# Side chains at the interface of a minibinder and a HIT domain protein

The surface covered by this binder, on a bacterial HIT domain-containing protein, combined an exposed strand edge, a hydrophobic helix face and an acidic patch. The 63-residue minibinder lay across it using its N-terminal loop and first two helices.

Target sequence: MSTCPFCHPQLDPSQTIVAENETCYFLMHDREQDVLVGSGVIVPKRHRATTFDLTPSEWRDTYELLHEAKSFLEKMYSPDGYTLGWNVGTASNQTVPHAHLHVIPRYADGPHAGKGLRHWLKRPE

Starting binder sequence: SRFNWDNAVAFLGQMHVKEAARQGLSEKVGYERAAAHFKQVVKALEPGFDADAAVREERRKYQ

The two are predicted to dock like this:
């Protein structure tokens, strides 16, 4: 529990709680900004192992906080699009067993622009 | 509000100071750019929030 990076995000000086509502945080980590400018995660405050463990209220709060995160990121970075996603289970490389929705702004002049989830998942290698 | 503006101004400060350093500029330039950027974001999203007060409080941490 004490090793989960999303249960107590305030304890990581490189993790910023940018926004929150009743049951969820929107987090941005300093390390991610070097490569994925503006990227963050939306997580439940309660430790839920996977997306499928979220309660209905946590799902509603995720939906609402995603719109607030989008508003923030639009004004901060003016992105050209978003990749949004959950990695659930080891086959999807979920390395942190606390549900987290990736919120990744995309830029027309950014690396790999135009290449989405299906591009990467369909690669032979 | 849903936004943690004190956290957001600190985040912007760190990002702008890092970029200023990459450009060979002082931390003061970084913080000035962060303050300007932060005020624009607050004005757009929550114009009733006292952005100047949040900037002043953030500056006190680095004096």
């Amino acid at each position: 529990m004490s090793t989960c990076p999303f249960c107590h995000p305030q304890l990581d000086p490189s993790q910023t709680i940018v926004a929150e509502n009743e049951t969820c945080y929107f987090l941005m980590h300093d390390r991610e900004q070097d490569v994925l400018v503006g990227s963050g995660v939306i997580v439940p405050k309660r430790h839920r192992a996977t997306t499928f463990d979220l309660t209905p209220s946590e799902w509603r709060d995720t939906y609402e906080l995603l719109h607030e995160a989008k508003s923030f990121l639009e004004k901060m970075y003016s992105p050209d699009g978003y990749t949004l996603g959950w990695n659930v289970g080891t086959a999807s490389n979920q390395t942190v067993p606390h549900a987290h929705l990736h919120v990744i702004p995309r830029y027309a002049d950014g690396p790999h622009a135009g290449k989405g989830l299906r591009h990467w998942l369909k690669r032979p290698e | 509000s849903r936004f943690n503006w004190d956290n957001a101004v600190a985040f912007l400060g760190q990002m702008h100071v890092k970029e200023a350093a990459r450009q060979g500029l002082s931390e003061k330039v970084g913080y000035e750019r962060a303050a300007a950027h932060f005020k624009q974001v607050v004005k757009a999203l929550e114009p009733g929030f006292d952005a100047d007060a949040a900037v002043r409080e953030e500056r006190r941490k680095y004096q």

All structures and binding effects here were computed, and would need confirming by experiment. Each step made one or two substitutions in the template, meaning the best design so far, and was compared with it. Substitutions always refer to the binder.

## The hydrophobic face

Step 1 was F11L+L45I. In the binder's first helix, F11 touched target T16, M28, Q33 and M76, while L45 in its second helix lay against target S71, F72 and K75. With these substitutions, the complex was predicted to form less readily, and the starting design remained the template. Of those partners, L11 kept only T16, and I45 lost S71, with several neighbouring contacts rearranging. Reduced packing probably explained the decline, although neither substitution was tested alone.

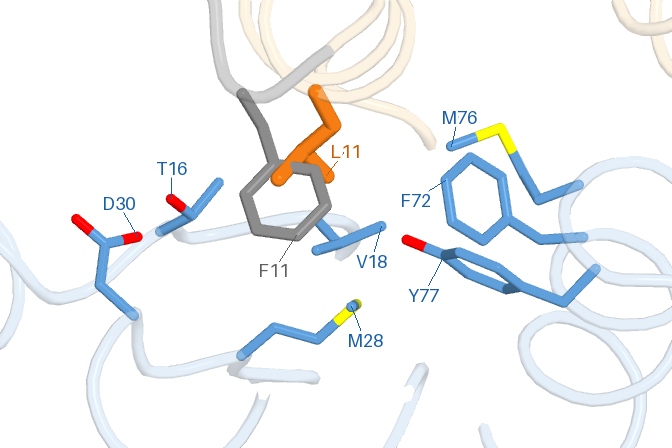
F11L, with the old side chain in gray, the new one in orange, and target residues including T16, M28 and M76 in blue. In every panel, a dashed line is a polar contact in that particular model; the text goes by what most predictions agree on, which may be fewer bonds.

Step 2 combined F3Y+L45Q. F3, in the binder's loop, rested on target A19, E68 and F72, sharing that last partner with binder L45. The sequence containing this pair was predicted to bind far more loosely and was set aside. It could not be placed reliably on the target. Both substitutions added polar groups, which may have been costly to bury beside target F72.

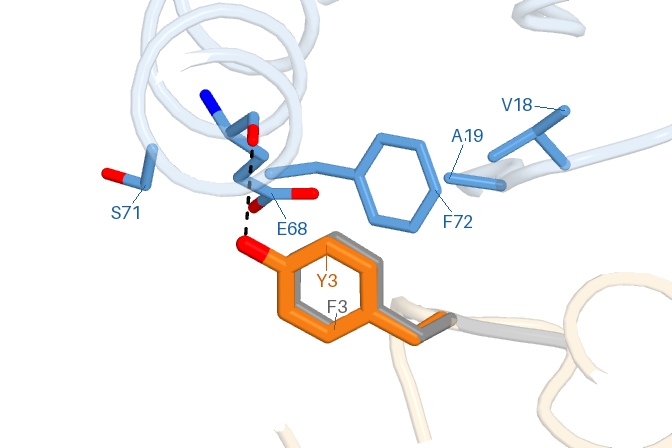
F3Y beside target V18, A19, E68 and F72.

## The strand edge and the acidic patch

Step 3 made N7Q in the first helix, where N7 hydrogen-bonded to the backbone of target I17. As a variant of the template, it was modelled as a roughly equal binder and was not adopted. Q7 kept the bond and also leaned against I17, suggesting that an amide of either length could serve.

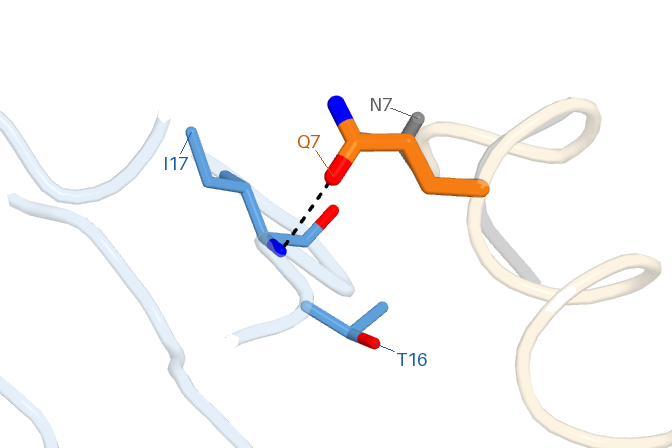
N7Q beside target T16 and I17.

Step 4 was N4G. The loop residue N4 hydrogen-bonded to target E20 and the backbone of I17, and its own backbone paired with that of target V18. In predicted binding, the variant fell far behind the template, so N4 stayed. No dependable bound structure emerged. Glycine has no side chain to offer hydrogen bonds and makes a backbone more flexible, and either effect could have loosened the loop from the strand.

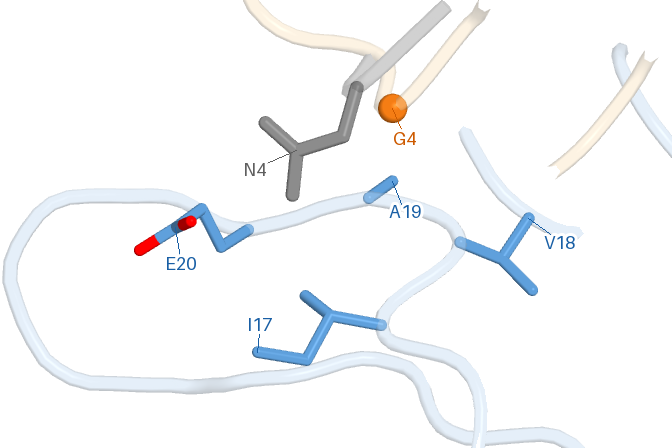
N4G along target I17, V18, A19 and E20.

Step 5 introduced K18M in the first helix, where K18 formed a salt bridge with target D34. With methionine there, the complex was expected to form much less readily, and the lysine was retained. The variant's position on the target was uncertain. Methionine preserves much of lysine's length but none of its charge, so the likely cause was lost attraction to the acidic patch.

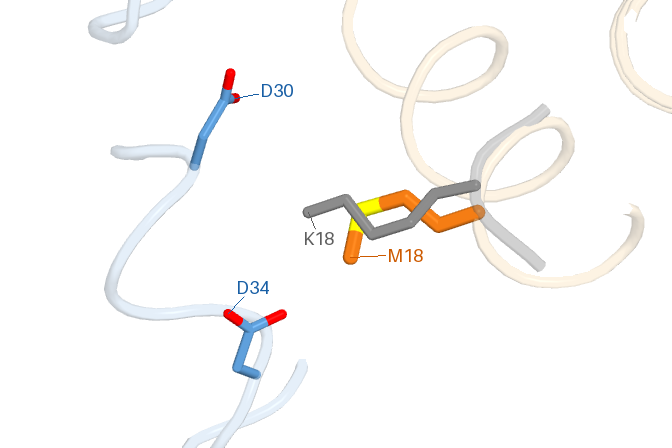
K18M near target D30 and D34, with the variant laid onto the earlier design's pose.

## The N-terminal loop

Step 6 paired R2Y+L45Q. Binder R2 made a backbone hydrogen bond with target E20 and touched N21 and E68, while L45 covered target S71, F72 and K75. This sequence was computed to bind far more loosely and was dropped. It gave no trustworthy arrangement to inspect. Sharing L45Q with step 2 cast suspicion on the glutamine, but did not clear either tyrosine.

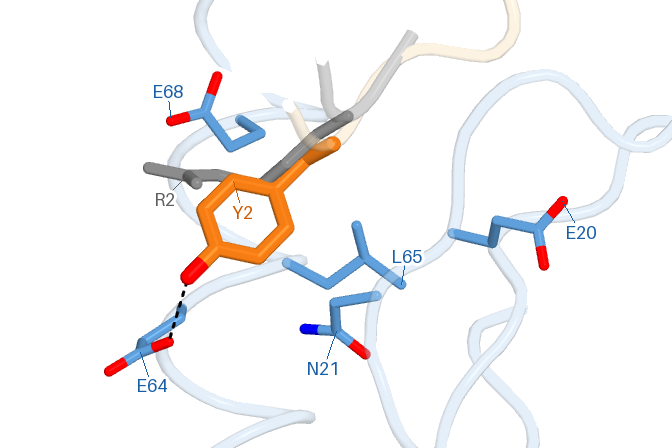
R2Y near target E20, N21 and E68.

Step 7 made R2N alone, replacing the same arginine beside target E20, N21 and E68. The variant was a stronger predicted binder and became the template. N2 preserved the earlier contacts, added packing against E20 and hydrogen-bonded to E68. A short polar side chain may have fitted this corner better than a long, flexible one, even though the nearby glutamates might have seemed to invite arginine.

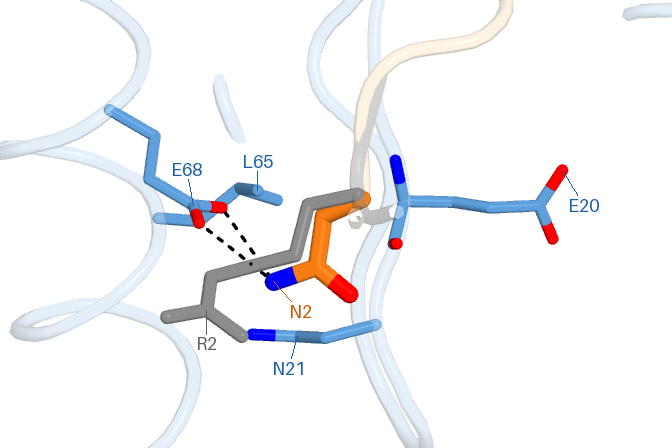
R2N among target E20, N21, L65 and E68.

Step 8 was N2D+N4S. Binder N2 contacted target E20, N21 and E68, and N4 bonded to target I17, V18 and E20. The pair greatly underperformed the template in the predictions, so both asparagines stayed. No binding geometry could be assigned with confidence. Aspartate may have been repelled by the glutamates, and serine may have been too short to replace N4, but the two effects could not be separated.

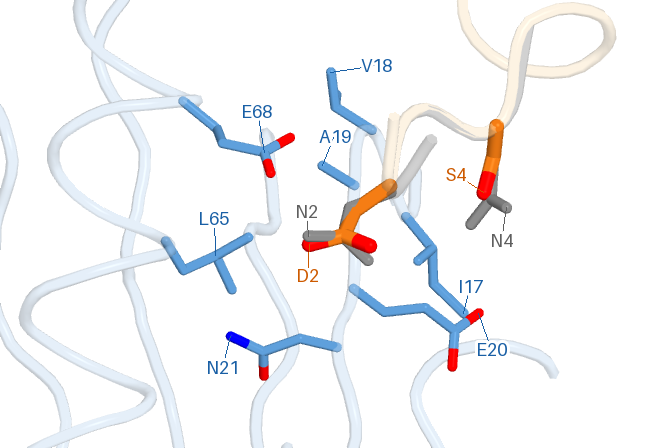
N2D+N4S facing target I17, V18, E20, N21 and E68.

Step 9 combined F3I+V29E. F3 touched target A19, E68 and F72, whereas V29 in the second helix had no lasting contact with the target. After these substitutions, the complex was predicted to form about as readily, and the template was unchanged. I3 kept only F72, and E29 found no steady partner. Binder N4 lost its bonds to target I17 and E20, while N2 gained a backbone hydrogen bond to target E68. The contacts did not explain why the losses cost so little.

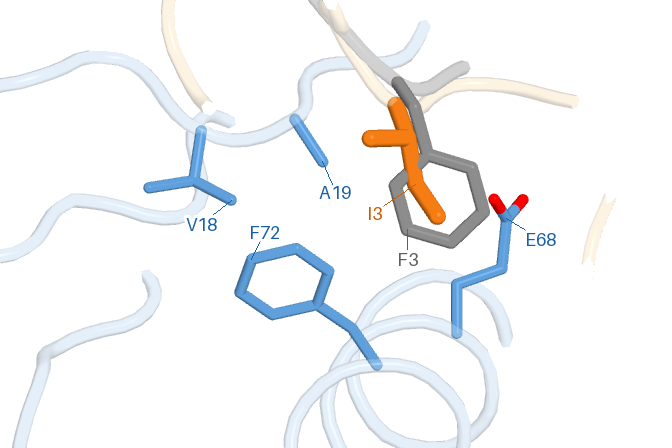
F3I beside target V18, A19, E68 and F72.

## The packing around target F72 and M76

Step 10 made A8V in the first helix, where A8 sat against target F72. The valine-containing sequence was predicted to bind more tightly and became the template, carrying R2N with it. V8 touched target V18 as well as F72. Its extra methyl groups probably filled a small hydrophobic space between the target's strand and helix.

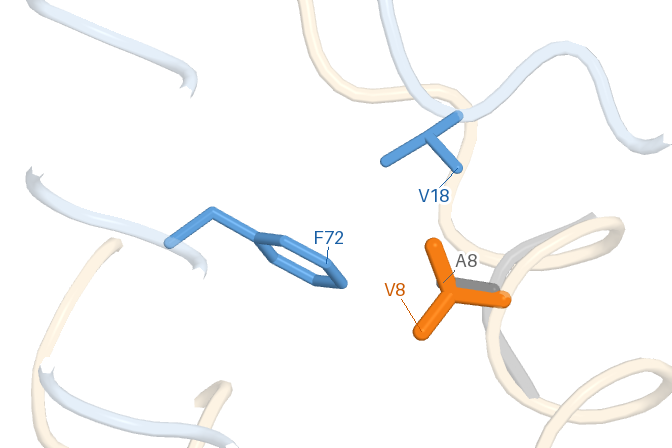
A8V beside target V18 and F72.

Step 11 was L12M, one helical turn further along, where L12 rested on target M76. The variant was modelled as about as effective a binder as the template and was not kept. M12 still met M76. Binder H37 gained a hydrogen bond to the backbone of target K75, and binder W5 lost touch with target F72. One medium-sized hydrophobic side chain apparently stood in for the other.

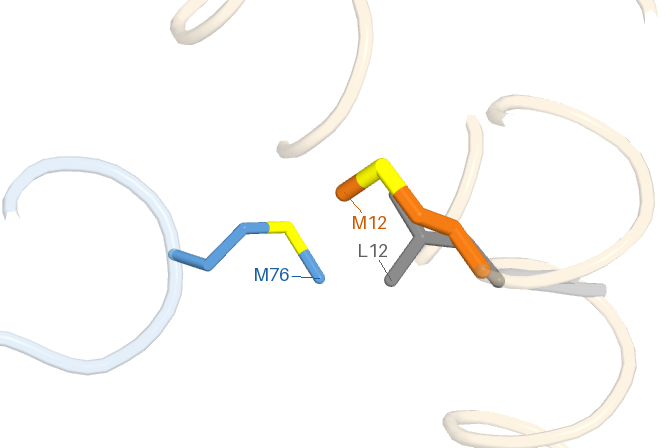
L12M next to target M76.

Step 12 introduced V8M, replacing the valine that lay against target V18 and F72. Its computed standing was far below the template's, and V8 remained. M8 reached the same partners, but binder W5 lost target F72 and binder F11 lost target M76. The longer side chain may have overfilled the space and pushed its neighbours away. Together with step 10, this suggested a narrow preference in size.

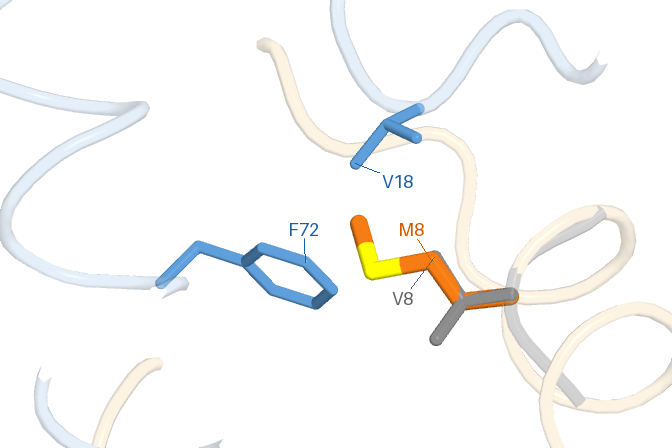
V8M beside target V18 and F72.

Step 13 made F3M in the loop, where the ring touched target A19, E68 and F72. With this substitution, the complex was expected to form about as readily, so F3 stayed. M3 contacted target V18 and F72. Phenylalanine, isoleucine and methionine all reached F72, which suggested that hydrophobic cover mattered more here than an aromatic ring.

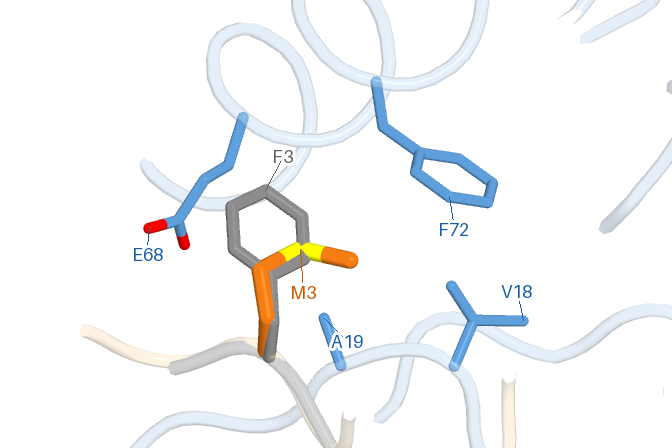
F3M near target V18, A19, E68 and F72.

Step 14 was L45F, at the second-helix leucine lying on target S71, F72 and K75. The resulting sequence was predicted to bind more loosely and was set aside. F45 kept S71 and F72 but lost K75, and target V18 now touched binder F3 in place of V8. The rigid, bulkier ring probably disturbed packing that leucine accommodated, so hydrophobicity alone seemed insufficient.

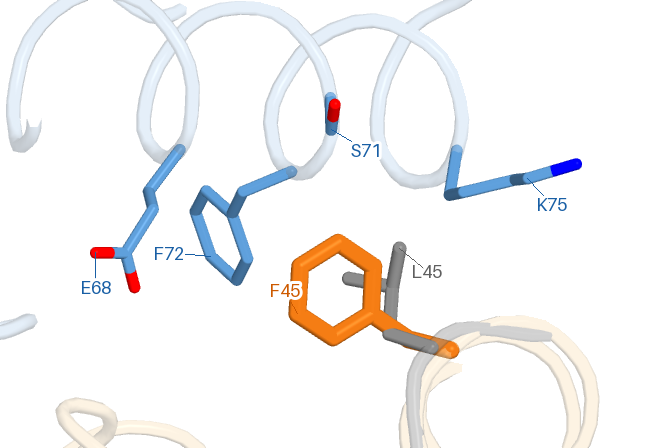
L45F against target E68, S71, F72 and K75.

Step 15 combined L12M+Y31F. L12 touched target M76, while Y31 in the second helix made no persistent contact. In predicted binding, the pair roughly matched the template and was not carried forward. M12 retained M76, and F31 remained without a regular partner. Binder R22 gained a salt bridge with target D34 while F11 lost target M76, changes that may have offset each other or simply mattered little.

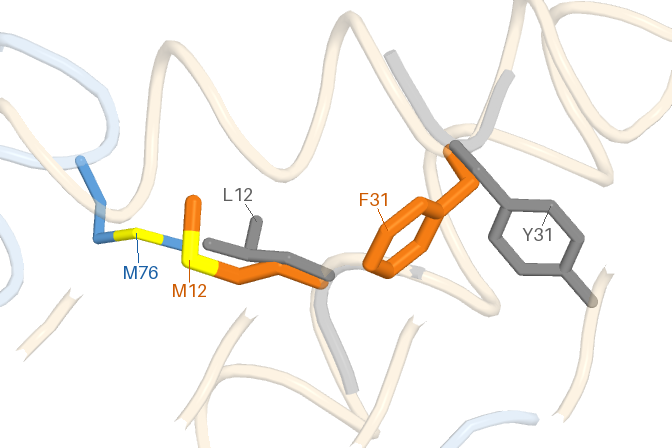
The L12M+Y31F variant near target M76.

## The polar rim

Step 16 made N2S. Binder N2 paired with the backbone of target E20, touched E20, N21 and E68, and hydrogen-bonded to E68. The serine variant was an about equally effective binder in the predictions, and N2 stayed. S2 kept only the backbone pairing and the packing against E68. The hydrogen bond to E68 therefore looked dispensable, and the gain in step 7 may have owed more to a compact side chain.

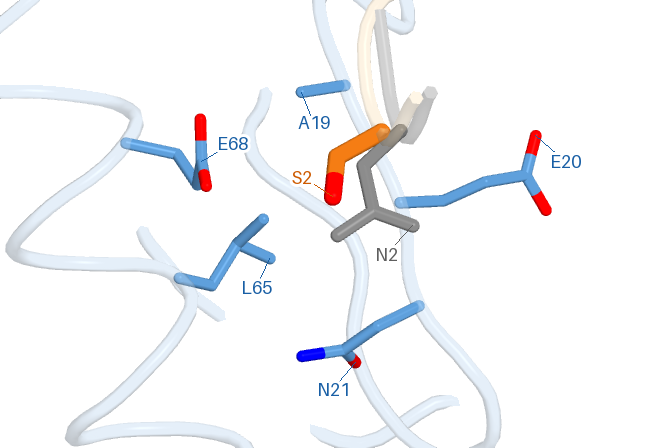
N2S among target E20, N21 and E68.

Step 17 applied N7Q to the template now carrying R2N+A8V, in which N7 still bonded to the backbone of target I17. With glutamine there, the complex was predicted to form about as readily, leaving the template unchanged. As in step 3, Q7 preserved the bond and added contact with I17. That extra packing apparently brought no net benefit in either background.

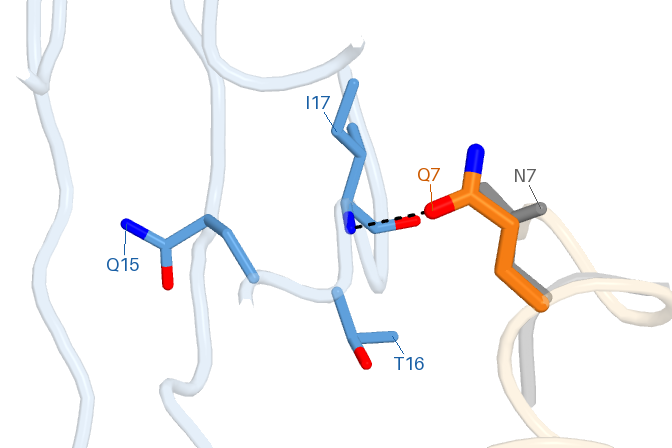
N7Q beside target Q15, T16 and I17.

Step 18 was Q14R+Y31F. Q14 in the first helix only grazed target D30, and Y31 had no stable target partner. The sequence containing both was predicted to bind more tightly and became the template. R14 formed a salt bridge with target D30 and a hydrogen bond to target T16, while F31 made no lasting contact. A long, positive side chain reaching the acidic patch was the likelier explanation, although Q14R was never tested alone.

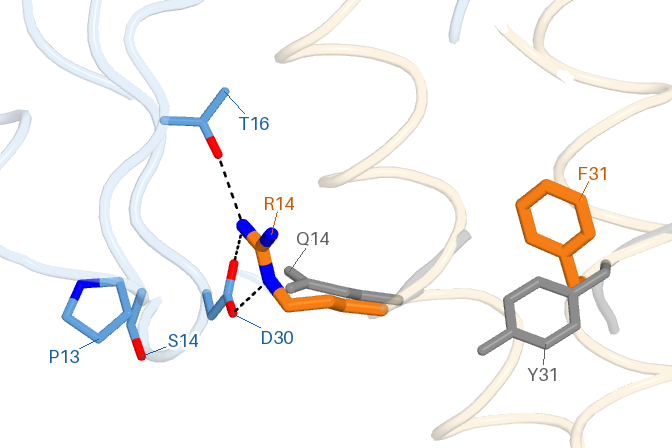
The Q14R+Y31F variant near target P13, S14, T16 and D30.

## The whole interface

The best design carried R2N+A8V+Q14R+Y31F. Its predicted binding was far better than that of the starting design, and its interface was modelled with confidence.

Final binder sequence: SNFNWDNVVAFLGRMHVKEAARQGLSEKVGFERAAAHFKQVVKALEPGFDADAAVREERRKYQ

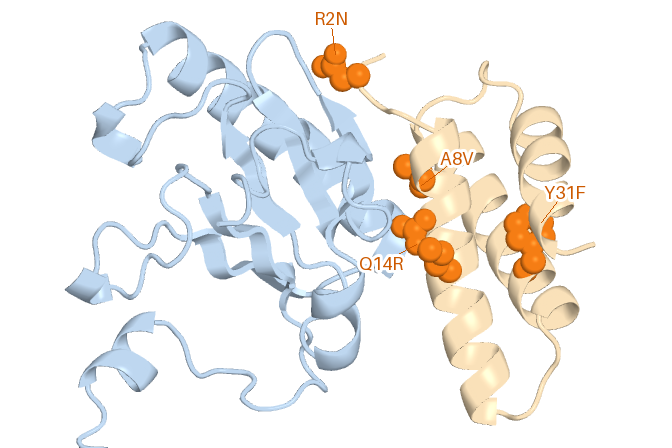
The whole final complex, with the target in pale blue, the binder in pale orange and the side chains that differ from the start as orange spheres.

Along the target's strand edge, the predictions favored a binder loop that paired with the backbone of V18 and E20. The preferred binder residues were a small, neutral polar one at position 2, asparagine at 4 and either amide at 7.

Around target F72 and M76, they favored hydrophobic side chains of suitable size, especially valine at binder position 8 and leucine at 45. Phenylalanine appeared useful at 11, although it was changed only in a pair. Positions 3 and 12 tolerated other hydrophobic residues, and binder W5, H37 and V41 added packing without being varied. Opposite target D30 and D34, the predictions favored positive charge, supplied by binder K18 and joined in the best design by R14 and R22.

The choices to avoid, on these estimates, were glycine at binder position 4, methionine at 8 or 18, and phenylalanine at 45. Paired substitutions also argued, less certainly, against glutamine at 45 and against an acidic residue at 2, beside the target's glutamates.